Side-chain swaps in an antibody against a TonB domain protein

A threonine on a strand, touched by both chains of the starting antibody, marks this site on a TonB C-terminal domain-containing protein from Streptomycetaceae. Every structure and outcome here comes from computer prediction of the interface, not from measurement.

Target: MATYQPGVYAFAIVVSDPQRKVRPLEMRSNVTVDRPMTDQEIAQAIVTAAASDFPNEPVLHLRRPSYKLQLRRRH

Starting antibody Fv: VH: QVQLQQSGAELAKPGASVNLSCKASGYIQVRNYIHWVKQRPGQGLEWIGYININNGKISYNQQFKDKATLTADKSSSTAYMQLSRLTYEDSSVYYCARWLWIVSGSGGYLDVWGTGTTVTVSS VL: DVLMTQIPLSLPVSLGDQASISCRSSQNLVDSKGDNLLEWYLQKPGQSPKLLIYKASNRASGVPDRFSGSGSGTDFTLKISRVEAEDLGVYYCFQTLHSPYTFGSGTKLEIK

Modelled complex:
């Protein structure tokens, strides 16, 4: 379990349905991390925010989606 | 650094309308808010409102709800502001700015600004 | 609307001086998570505003450590420990807890 220090990060995330009933969604964006956080905490926050932005994407409303998160420090 | 591209200077007569644009480049954003800010010559900053490019959610400063109309085109990542029924008091620099969110769940900030579009209203 | 009052409106300094700018809000800026949604921006002559501080006390990337923000609730301060020529311009506080979002009146930092 990786812990990320404060900073600005570029992220890429794929959110998937473990049961393969809905299409996966790939997203890329930037975020600020303002305290040490795990990749799981960051991914959960991203999925929650994205569900608000993209309300018609079924994979974002699954109770237990699968995800793959990549983070790169910007500076 | 990502830079917001704003449309060029506008010269208009009283009573006319102008359309301003603000294009972001780079990544597709989550929490993709573009804010608009007015600055009259030699004066301070006034928040006009924001639009979420992804879902069209809008918030206006009440002072501007009959002056400004915000729209967005998701496919081109472009936000637009129309200023209507122009008066001399609308002569200003208009900035757009991108919101960068803080993933811990509280707030964000305007991390990238455009260079501004000058609107001059004269007869 | 939340009124953001900055003091002073004009702050003449000599290079190397310490500078202090006050921002007061008419309403509490602490959100449900305990964060102060107060930012500081610098606008240099002829330029767009640039972020210095977010959440009252966090320096943005690339901002020198001579800039510090403090305060909570309704009373906030920006300090510059040793003013340099590139620090000249107008400083604005900005609140984003209550709609409509509002800027302070501005403080012009200028060399004497």
């Amino acid at each position: 379990m990786a812990t990320y220090q404060p900073g600005v990060y570029a992220f890429a995330i794929v959110v998937s349905d473990p049961q393969r009933k809905v299409r996966p969604l790939e997203m890329r964006s930037n975020v600020t991390v303002d305290r040490p956080m795990t990749d799981q905490e960051i991914a959960q926050a991203i999925v929650t925010a994205a569900a608000s932005d993209f309300p018609n994407e079924p994979v974002l409303h699954l109770r237990r989606p699968s995800y793959k998160l990549q983070l790169r420090r910007r500076h | 650094q990502v830079q917001l591209q704003q449309s060029g200077a506008e010269l208009a007569k009283p009573g006319a309308s102008v359309n301003l644009s603000c294009k972001a480049s780079g990544y597709i954003q989550v929490r993709n808010y573009i804010h608009w800010v007015k600055q009259r010559p030699g004066q301070g900053l006034e928040w006009i409102g924001y639009i979420n490019i992804n879902n069209g959610k809008i918030s206006y400063n009440q002072q501007f709800k009959d002056k400004a109309t915000l729209t967005a085109d998701k496919s081109s990542s472009t936000a637009y502001m129309q200023l209507s029924r122009l008066t001399y008091e609308d002569s200003s620099v208009y900035y757009c700015a991108r919101w960068l969110w803080i993933v811990s769940g509280s707030g964000g900030y305007l991390d990238v600004w455009g260079t501004g579009t000058t609107v001059t209203v004269s007869s | 609307d939340v009124l953001m009052t900055q003091i002073p409106l004009s702050l003449p300094v000599s290079l190397g001086d310490q500078a202090s700018i006050s921002c007061r809000s008419s309403q509490n800026l602490v959100d449900s998570k305990g964060d102060n949604l107060l930012e500081w921006y610098l606008q240099k002559p002829g330029q767009s505003p640039k972020l210095l501080i977010y959440k009252a006390s966090n320096r943005a990337s690339g901002v020198p450590d001579r800039f510090s923000g403090s305060g909570s609730g309704t009373d906030f301060t920006l300090k510059i420990s040793r003013v340099e020529a590139e620090d000249l311009g107008v400083y604005y506080c900005f609140q984003t807890l209550h709609s409509p979002y509002t800027f302070g009146s501005g403080t012009k930092l200028e060399i004497k």

H: and L: mark the binder's heavy and light chains, each numbered sequentially; unprefixed residues are the target's. Each variant is built on and compared with the baseline, the best design so far.

1. In CDR-L2, L:Lys55 forms a salt bridge with Asp34 in a target loop. Is binding predicted to be tighter or looser after L:p.Lys55His? Tighter. The histidine only grazes Asp34, so the contacts do not explain the gain. This variant becomes the baseline.

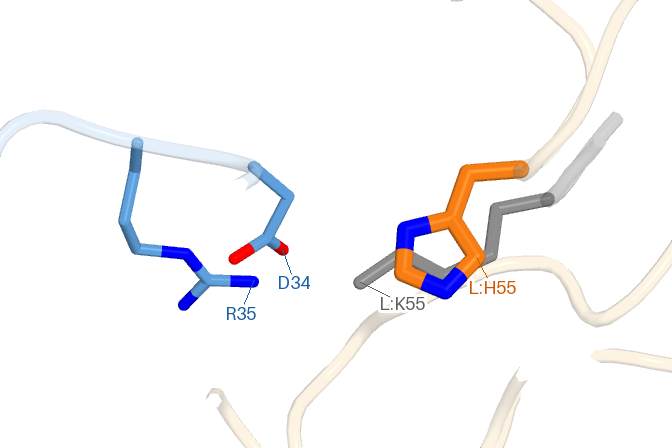
L:p.Lys55His is shown beside Asp34 and Arg35, with the old side chain gray, the new one orange and target residues blue. Only one of the repeated predictions is pictured each time, with dashes for its possible hydrogen bonds; the text counts only contacts that most of the models share.

2. In CDR-H3, H:Trp101 lies against Val31, Ile46 and Ala49 and hydrogen-bonds to the backbones of Asn30 and Thr32. Does H:p.Trp101Ser leave predicted binding increased, decreased or unchanged? Greatly decreased. The model gives no reliable placement for the serine, which is probably too small to cover this greasy surface between strand and helix.

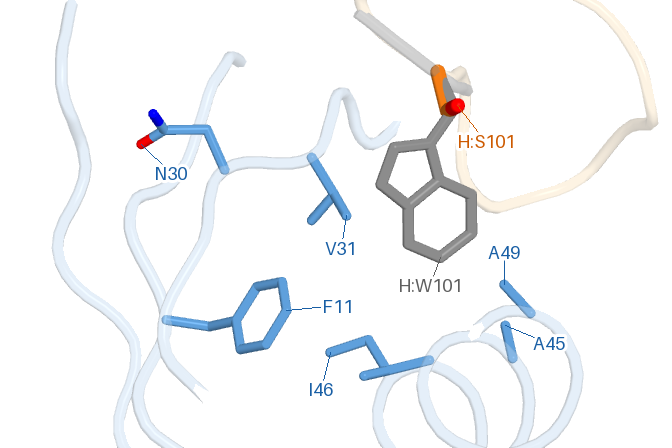
H:p.Trp101Ser is shown with Phe11, Asn30, Val31, Ala45, Ile46 and Ala49.

3. Next door, H:Ile102 rests on Thr32 and Asp34. Would you expect H:p.Ile102Phe to improve or spoil binding? It is predicted to spoil it. The ring keeps both contacts, but H:Tyr109 stops leaning on Thr32, suggesting that the swap disturbs this neighbor.

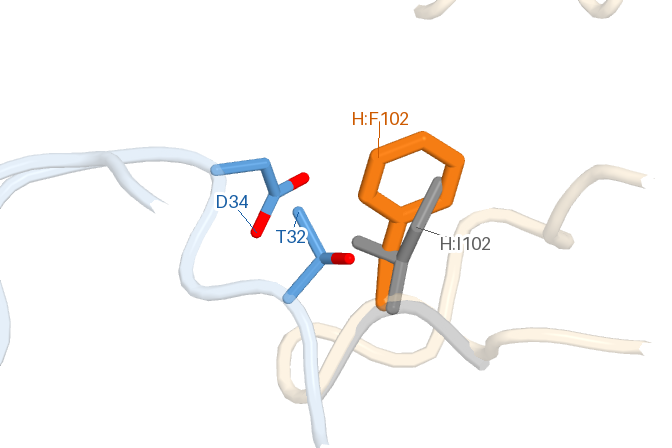
H:p.Ile102Phe is shown with Thr32 and Asp34.

4. H:Gln29 in CDR-H1 hydrogen-bonds with Arg28 and Ser29, H:Asn54 in CDR-H2 bonds to Asp53 and touches Phe54, and H:Ser104 in CDR-H3 bonds to Asp34. Is the antibody predicted to bind better with H:p.Gln29Tyr, H:p.Asn54Tyr and H:p.Ser104Met? No, far worse. The tyrosines lie against Arg28 and Phe54 respectively, and the methionine against Arg35 and Met37. The old side-chain bonds to both aspartates disappear, which may outweigh the added packing, though no single swap can be blamed.

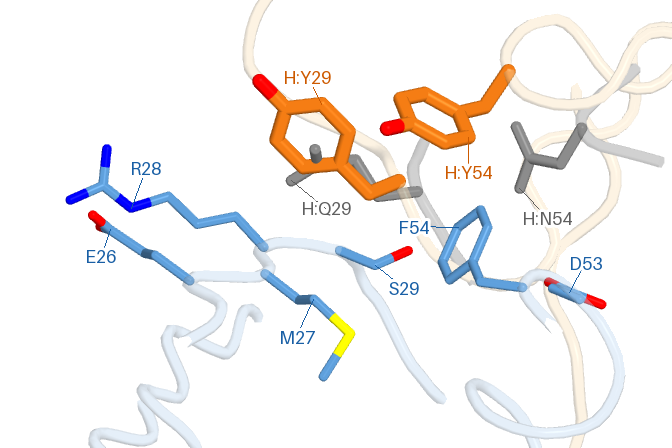
H:p.Gln29Tyr and H:p.Asn54Tyr are shown with Glu26 through Ser29, Asp53 and Phe54.

5. H:Tyr27 in CDR-H1 leans on Arg28, H:Asn52 in CDR-H2 skims Asp53, and H:Trp101 spans strand and helix. Would H:p.Tyr27Gln, H:p.Asn52Ser and H:p.Trp101His tighten or loosen the modelled grip? Loosen it sharply. The glutamine hardly reaches Arg28, the serine finds no lasting partner, and the histidine keeps only the backbone bond with Thr32. Lost hydrophobic contact is a plausible cause, but the swaps' effects cannot be separated.

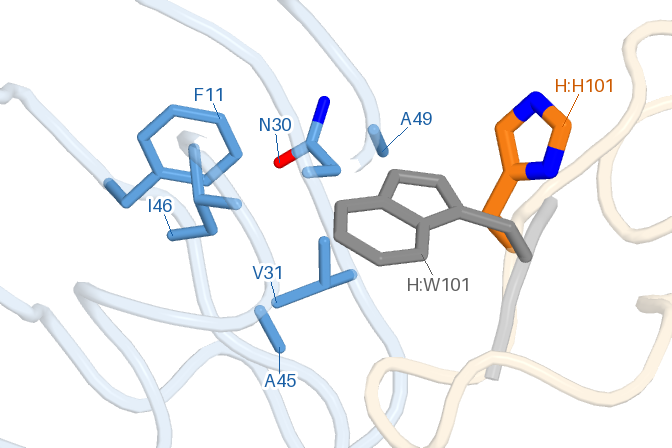
H:p.Trp101His is shown with Phe11, Asn30, Val31, Ala45, Ile46 and Ala49.

6. In CDR-H3, H:Leu100 nestles against Val8, Asn30 and Val31. Does H:p.Leu100Asp outperform the baseline in predicted binding? No, it underperforms badly. The aspartate merely brushes Asn30 and Thr32, and H:Val30 loses Phe11. A carboxylate probably pays heavily for shedding water beside valines.

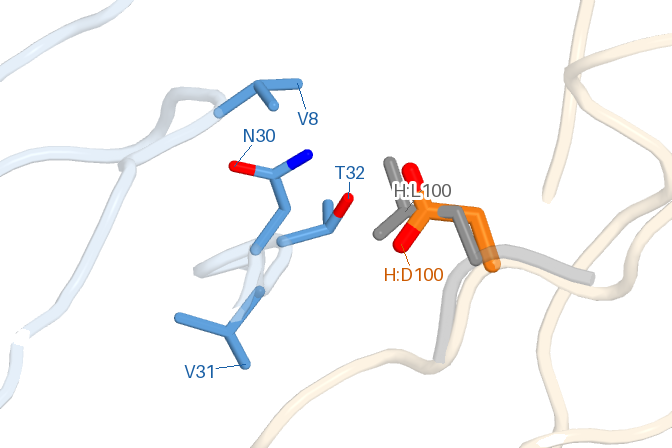
H:p.Leu100Asp is shown with Val8, Asn30, Val31 and Thr32.

7. H:Ser104 hydrogen-bonds to Asp34. Tighter or looser predicted binding after H:p.Ser104Arg? Looser. The arginine stretches along Arg35 and Met37 to a salt bridge with Glu41, while the backbone of H:Gly105 takes up Asp34. Like the earlier methionine, it gives up the serine's short bond, and the new contacts apparently do not compensate.

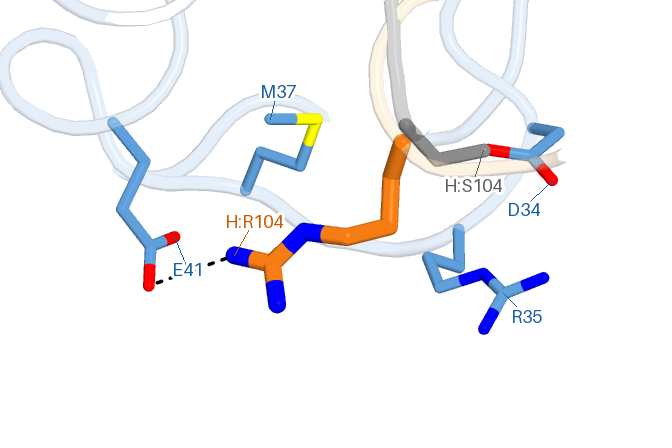
H:p.Ser104Arg is shown with Asp34, Arg35, Met37 and Glu41.

8. H:Ile102 sits against Thr32 and the acidic Asp34. Is computed binding increased, decreased or unchanged by H:p.Ile102Arg? Decreased. The arginine keeps Thr32 and gains a salt bridge to Asp34, but H:Tyr109 again loses its packing against Thr32. Shape may matter more here than charge pairing.

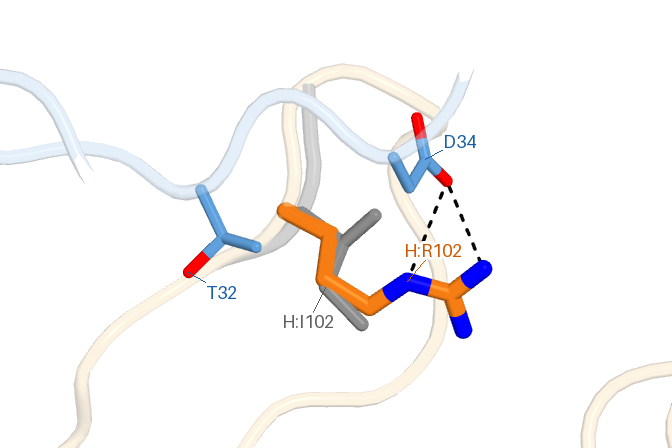
H:p.Ile102Arg is shown with Thr32 and Asp34.

9. H:Leu100 covers Val8, Asn30 and Val31. Should H:p.Leu100His improve or spoil predicted binding? It spoils it markedly. The histidine retains Asn30 and Val31 and adds hydrogen bonds to Thr32, but misses Val8. H:Trp101 also loses its Asn30 bond and H:Tyr109 its Thr32 packing. Polar bonds seem a poor substitute for leucine's fit.

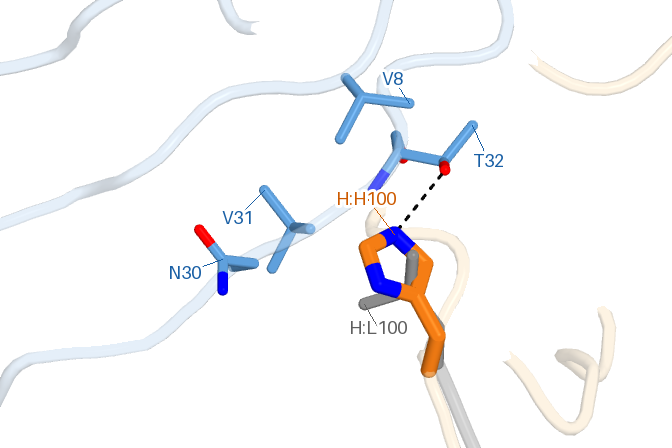
H:p.Leu100His is shown with Val8, Asn30, Val31 and Thr32.

10. H:Tyr109 in CDR-H3 both leans on Thr32 and hydrogen-bonds to it. Does the model predict better binding with H:p.Tyr109Phe? No, much worse. The ring stays against Thr32 but the bond is gone. Since the swap removes only a hydroxyl, that bond is probably important.

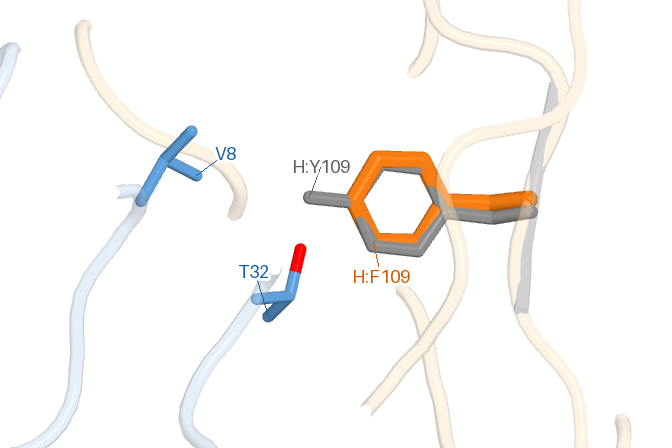
H:p.Tyr109Phe is shown with Val8 and Thr32.

11. The baseline's H:Tyr109 offers Thr32 both ring and hydroxyl. Would H:p.Tyr109His tighten or loosen the predicted hold? Loosen it, though less than phenylalanine does. The histidine keeps a hydrogen bond to Thr32 but loses the packing. Both appear useful, the bond more so.

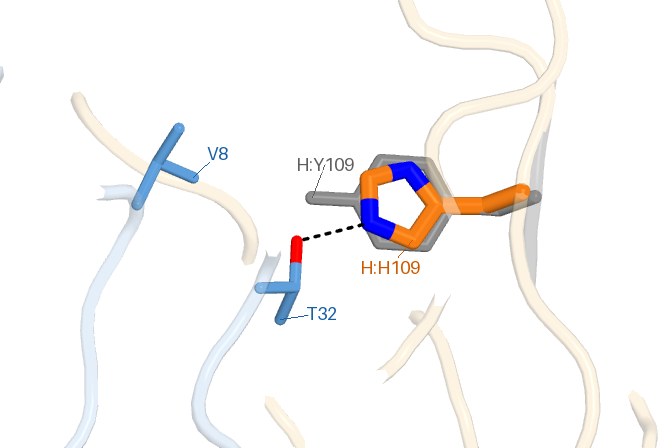
H:p.Tyr109His is shown with Val8 and Thr32.

12. H:Ile102 presents an uncharged, branched side chain to Thr32 and Asp34. Is H:p.Ile102Glu expected to outperform the baseline at binding? No, it underperforms. The glutamate touches Thr32 but brings negative charge close to Asp34, which gains a salt bridge from L:Lys33. Repulsion may contribute, but all three replacements cost H:Tyr109 its packing, a likelier common cause.

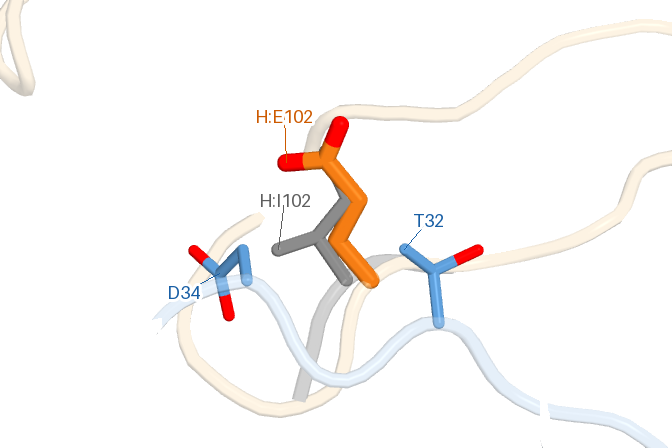
H:p.Ile102Glu is shown with Thr32 and Asp34.

13. H:Gln29 bonds with Arg28 and Ser29; H:Val30, also in CDR-H1, bonds with Ser29 and sits among Phe11, Ala49 and Ala50; H:Leu100 covers Val8, Asn30 and Val31. Tighter or looser modelled binding after H:p.Gln29Thr, H:p.Val30Ile and H:p.Leu100Trp? Far looser. The threonine just reaches Asp53 and Phe54, the isoleucine meets Ile46, Ala50 and Phe54, and the new tryptophan keeps only Asn30. CDR-H1 seems to slide from strand toward helix, though each swap's share is unknown.

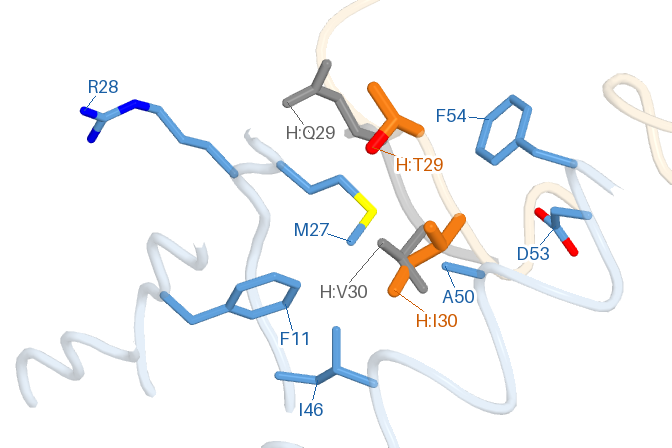
H:p.Val30Ile and H:p.Gln29Thr are shown with Phe11, Met27, Arg28, Ile46, Ala50, Asp53 and Phe54.

14. H:Trp101 touches Val31, Ile46 and Ala49 and bonds with the backbones of Asn30 and Thr32. Is predicted binding increased, decreased or unchanged with H:p.Trp101Phe? Strongly decreased. Phenylalanine keeps Val31, Ala49 and the Thr32 bond, but loses Ile46 and the Asn30 bond. Being aromatic is apparently not enough without the indole's reach.

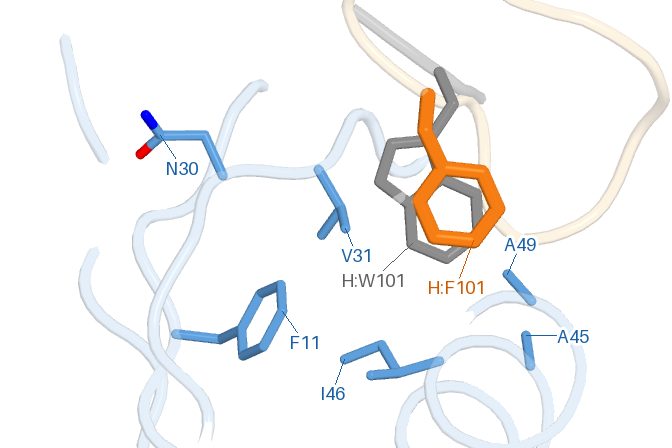
H:p.Trp101Phe is shown with Phe11, Asn30, Val31, Ala45, Ile46 and Ala49.

15. In CDR-H1, H:Ile28 makes only glancing contact with Arg28 and Ser29. Would you expect H:p.Ile28Phe to improve or spoil binding? It is predicted to improve it. The ring settles against Asn30, and H:Val30 gains Met27. Around Asp53, H:Arg31 gains a salt bridge and H:Asn55 a hydrogen bond, while H:Asn32 and H:Asn54 let go. Fuller coverage of the strand probably helps. This variant becomes the baseline.

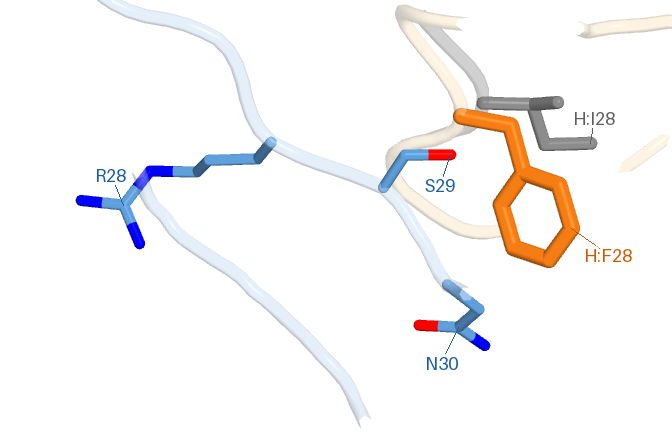
H:p.Ile28Phe is shown with Arg28, Ser29 and Asn30.

16. H:Ser106 and H:Asp111 in CDR-H3 have no lasting target partners, and L:His55 only grazes Asp34. Is binding predicted to be better with H:p.Ser106Asp, H:p.Asp111Glu and L:p.His55Lys? Yes, better. H:Asp106 stays unengaged, the longer H:Glu111 forms a salt bridge with Arg74, and the restored lysine bridges to Asp34. H:Trp101 gains Ala45 but loses its Asn30 bond, and H:Arg31 loses its salt bridge. The added charge pairs may help, but no swap can take the credit, particularly as histidine earlier beat lysine at L:55. All three are kept.

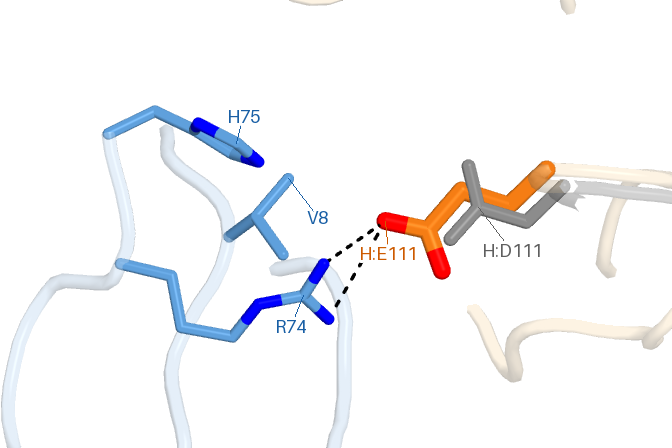
H:p.Asp111Glu is shown with Val8, Arg74 and His75.

This last variant is the best overall, with a confidently modelled interface and far better predicted binding than the start. It carries H:p.Ile28Phe, H:p.Ser106Asp and H:p.Asp111Glu, and its light chain is back to the original.

Final design: VH: QVQLQQSGAELAKPGASVNLSCKASGYFQVRNYIHWVKQRPGQGLEWIGYININNGKISYNQQFKDKATLTADKSSSTAYMQLSRLTYEDSSVYYCARWLWIVSGDGGYLEVWGTGTTVTVSS VL: DVLMTQIPLSLPVSLGDQASISCRSSQNLVDSKGDNLLEWYLQKPGQSPKLLIYKASNRASGVPDRFSGSGSGTDFTLKISRVEAEDLGVYYCFQTLHSPYTFGSGTKLEIK

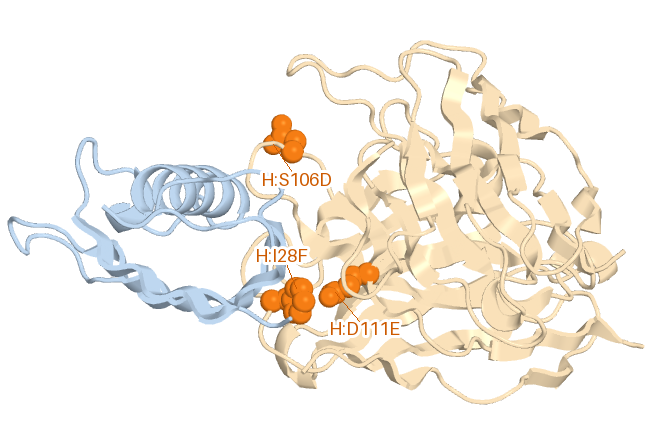
The final complex is shown with the target pale blue, the binder pale orange and side chains that differ from the start as orange spheres.

The predictions favor a CDR-H3 that pairs backbones with Thr32, through H:Trp101 and H:Val103, and covers the hydrophobic surface around Val31. That calls for leucine at H:100, a full-sized tryptophan reaching the helix at H:101, compact isoleucine at H:102, and tyrosine at H:109 to give Thr32 both ring and hydrogen bond. In CDR-H1, they favor phenylalanine at H:28 against Asn30, with H:Val30 retained beside Phe11.

At the polar rim, the best design keeps a small serine at H:104 for Asp34 and pairs H:Glu111 with Arg74, though that pair is never tested alone. The predictions argue against shrinking H:Trp101, putting polar groups at H:100, dropping the hydroxyl of H:Tyr109, or giving up a close fit at H:102 or H:104 for a salt bridge.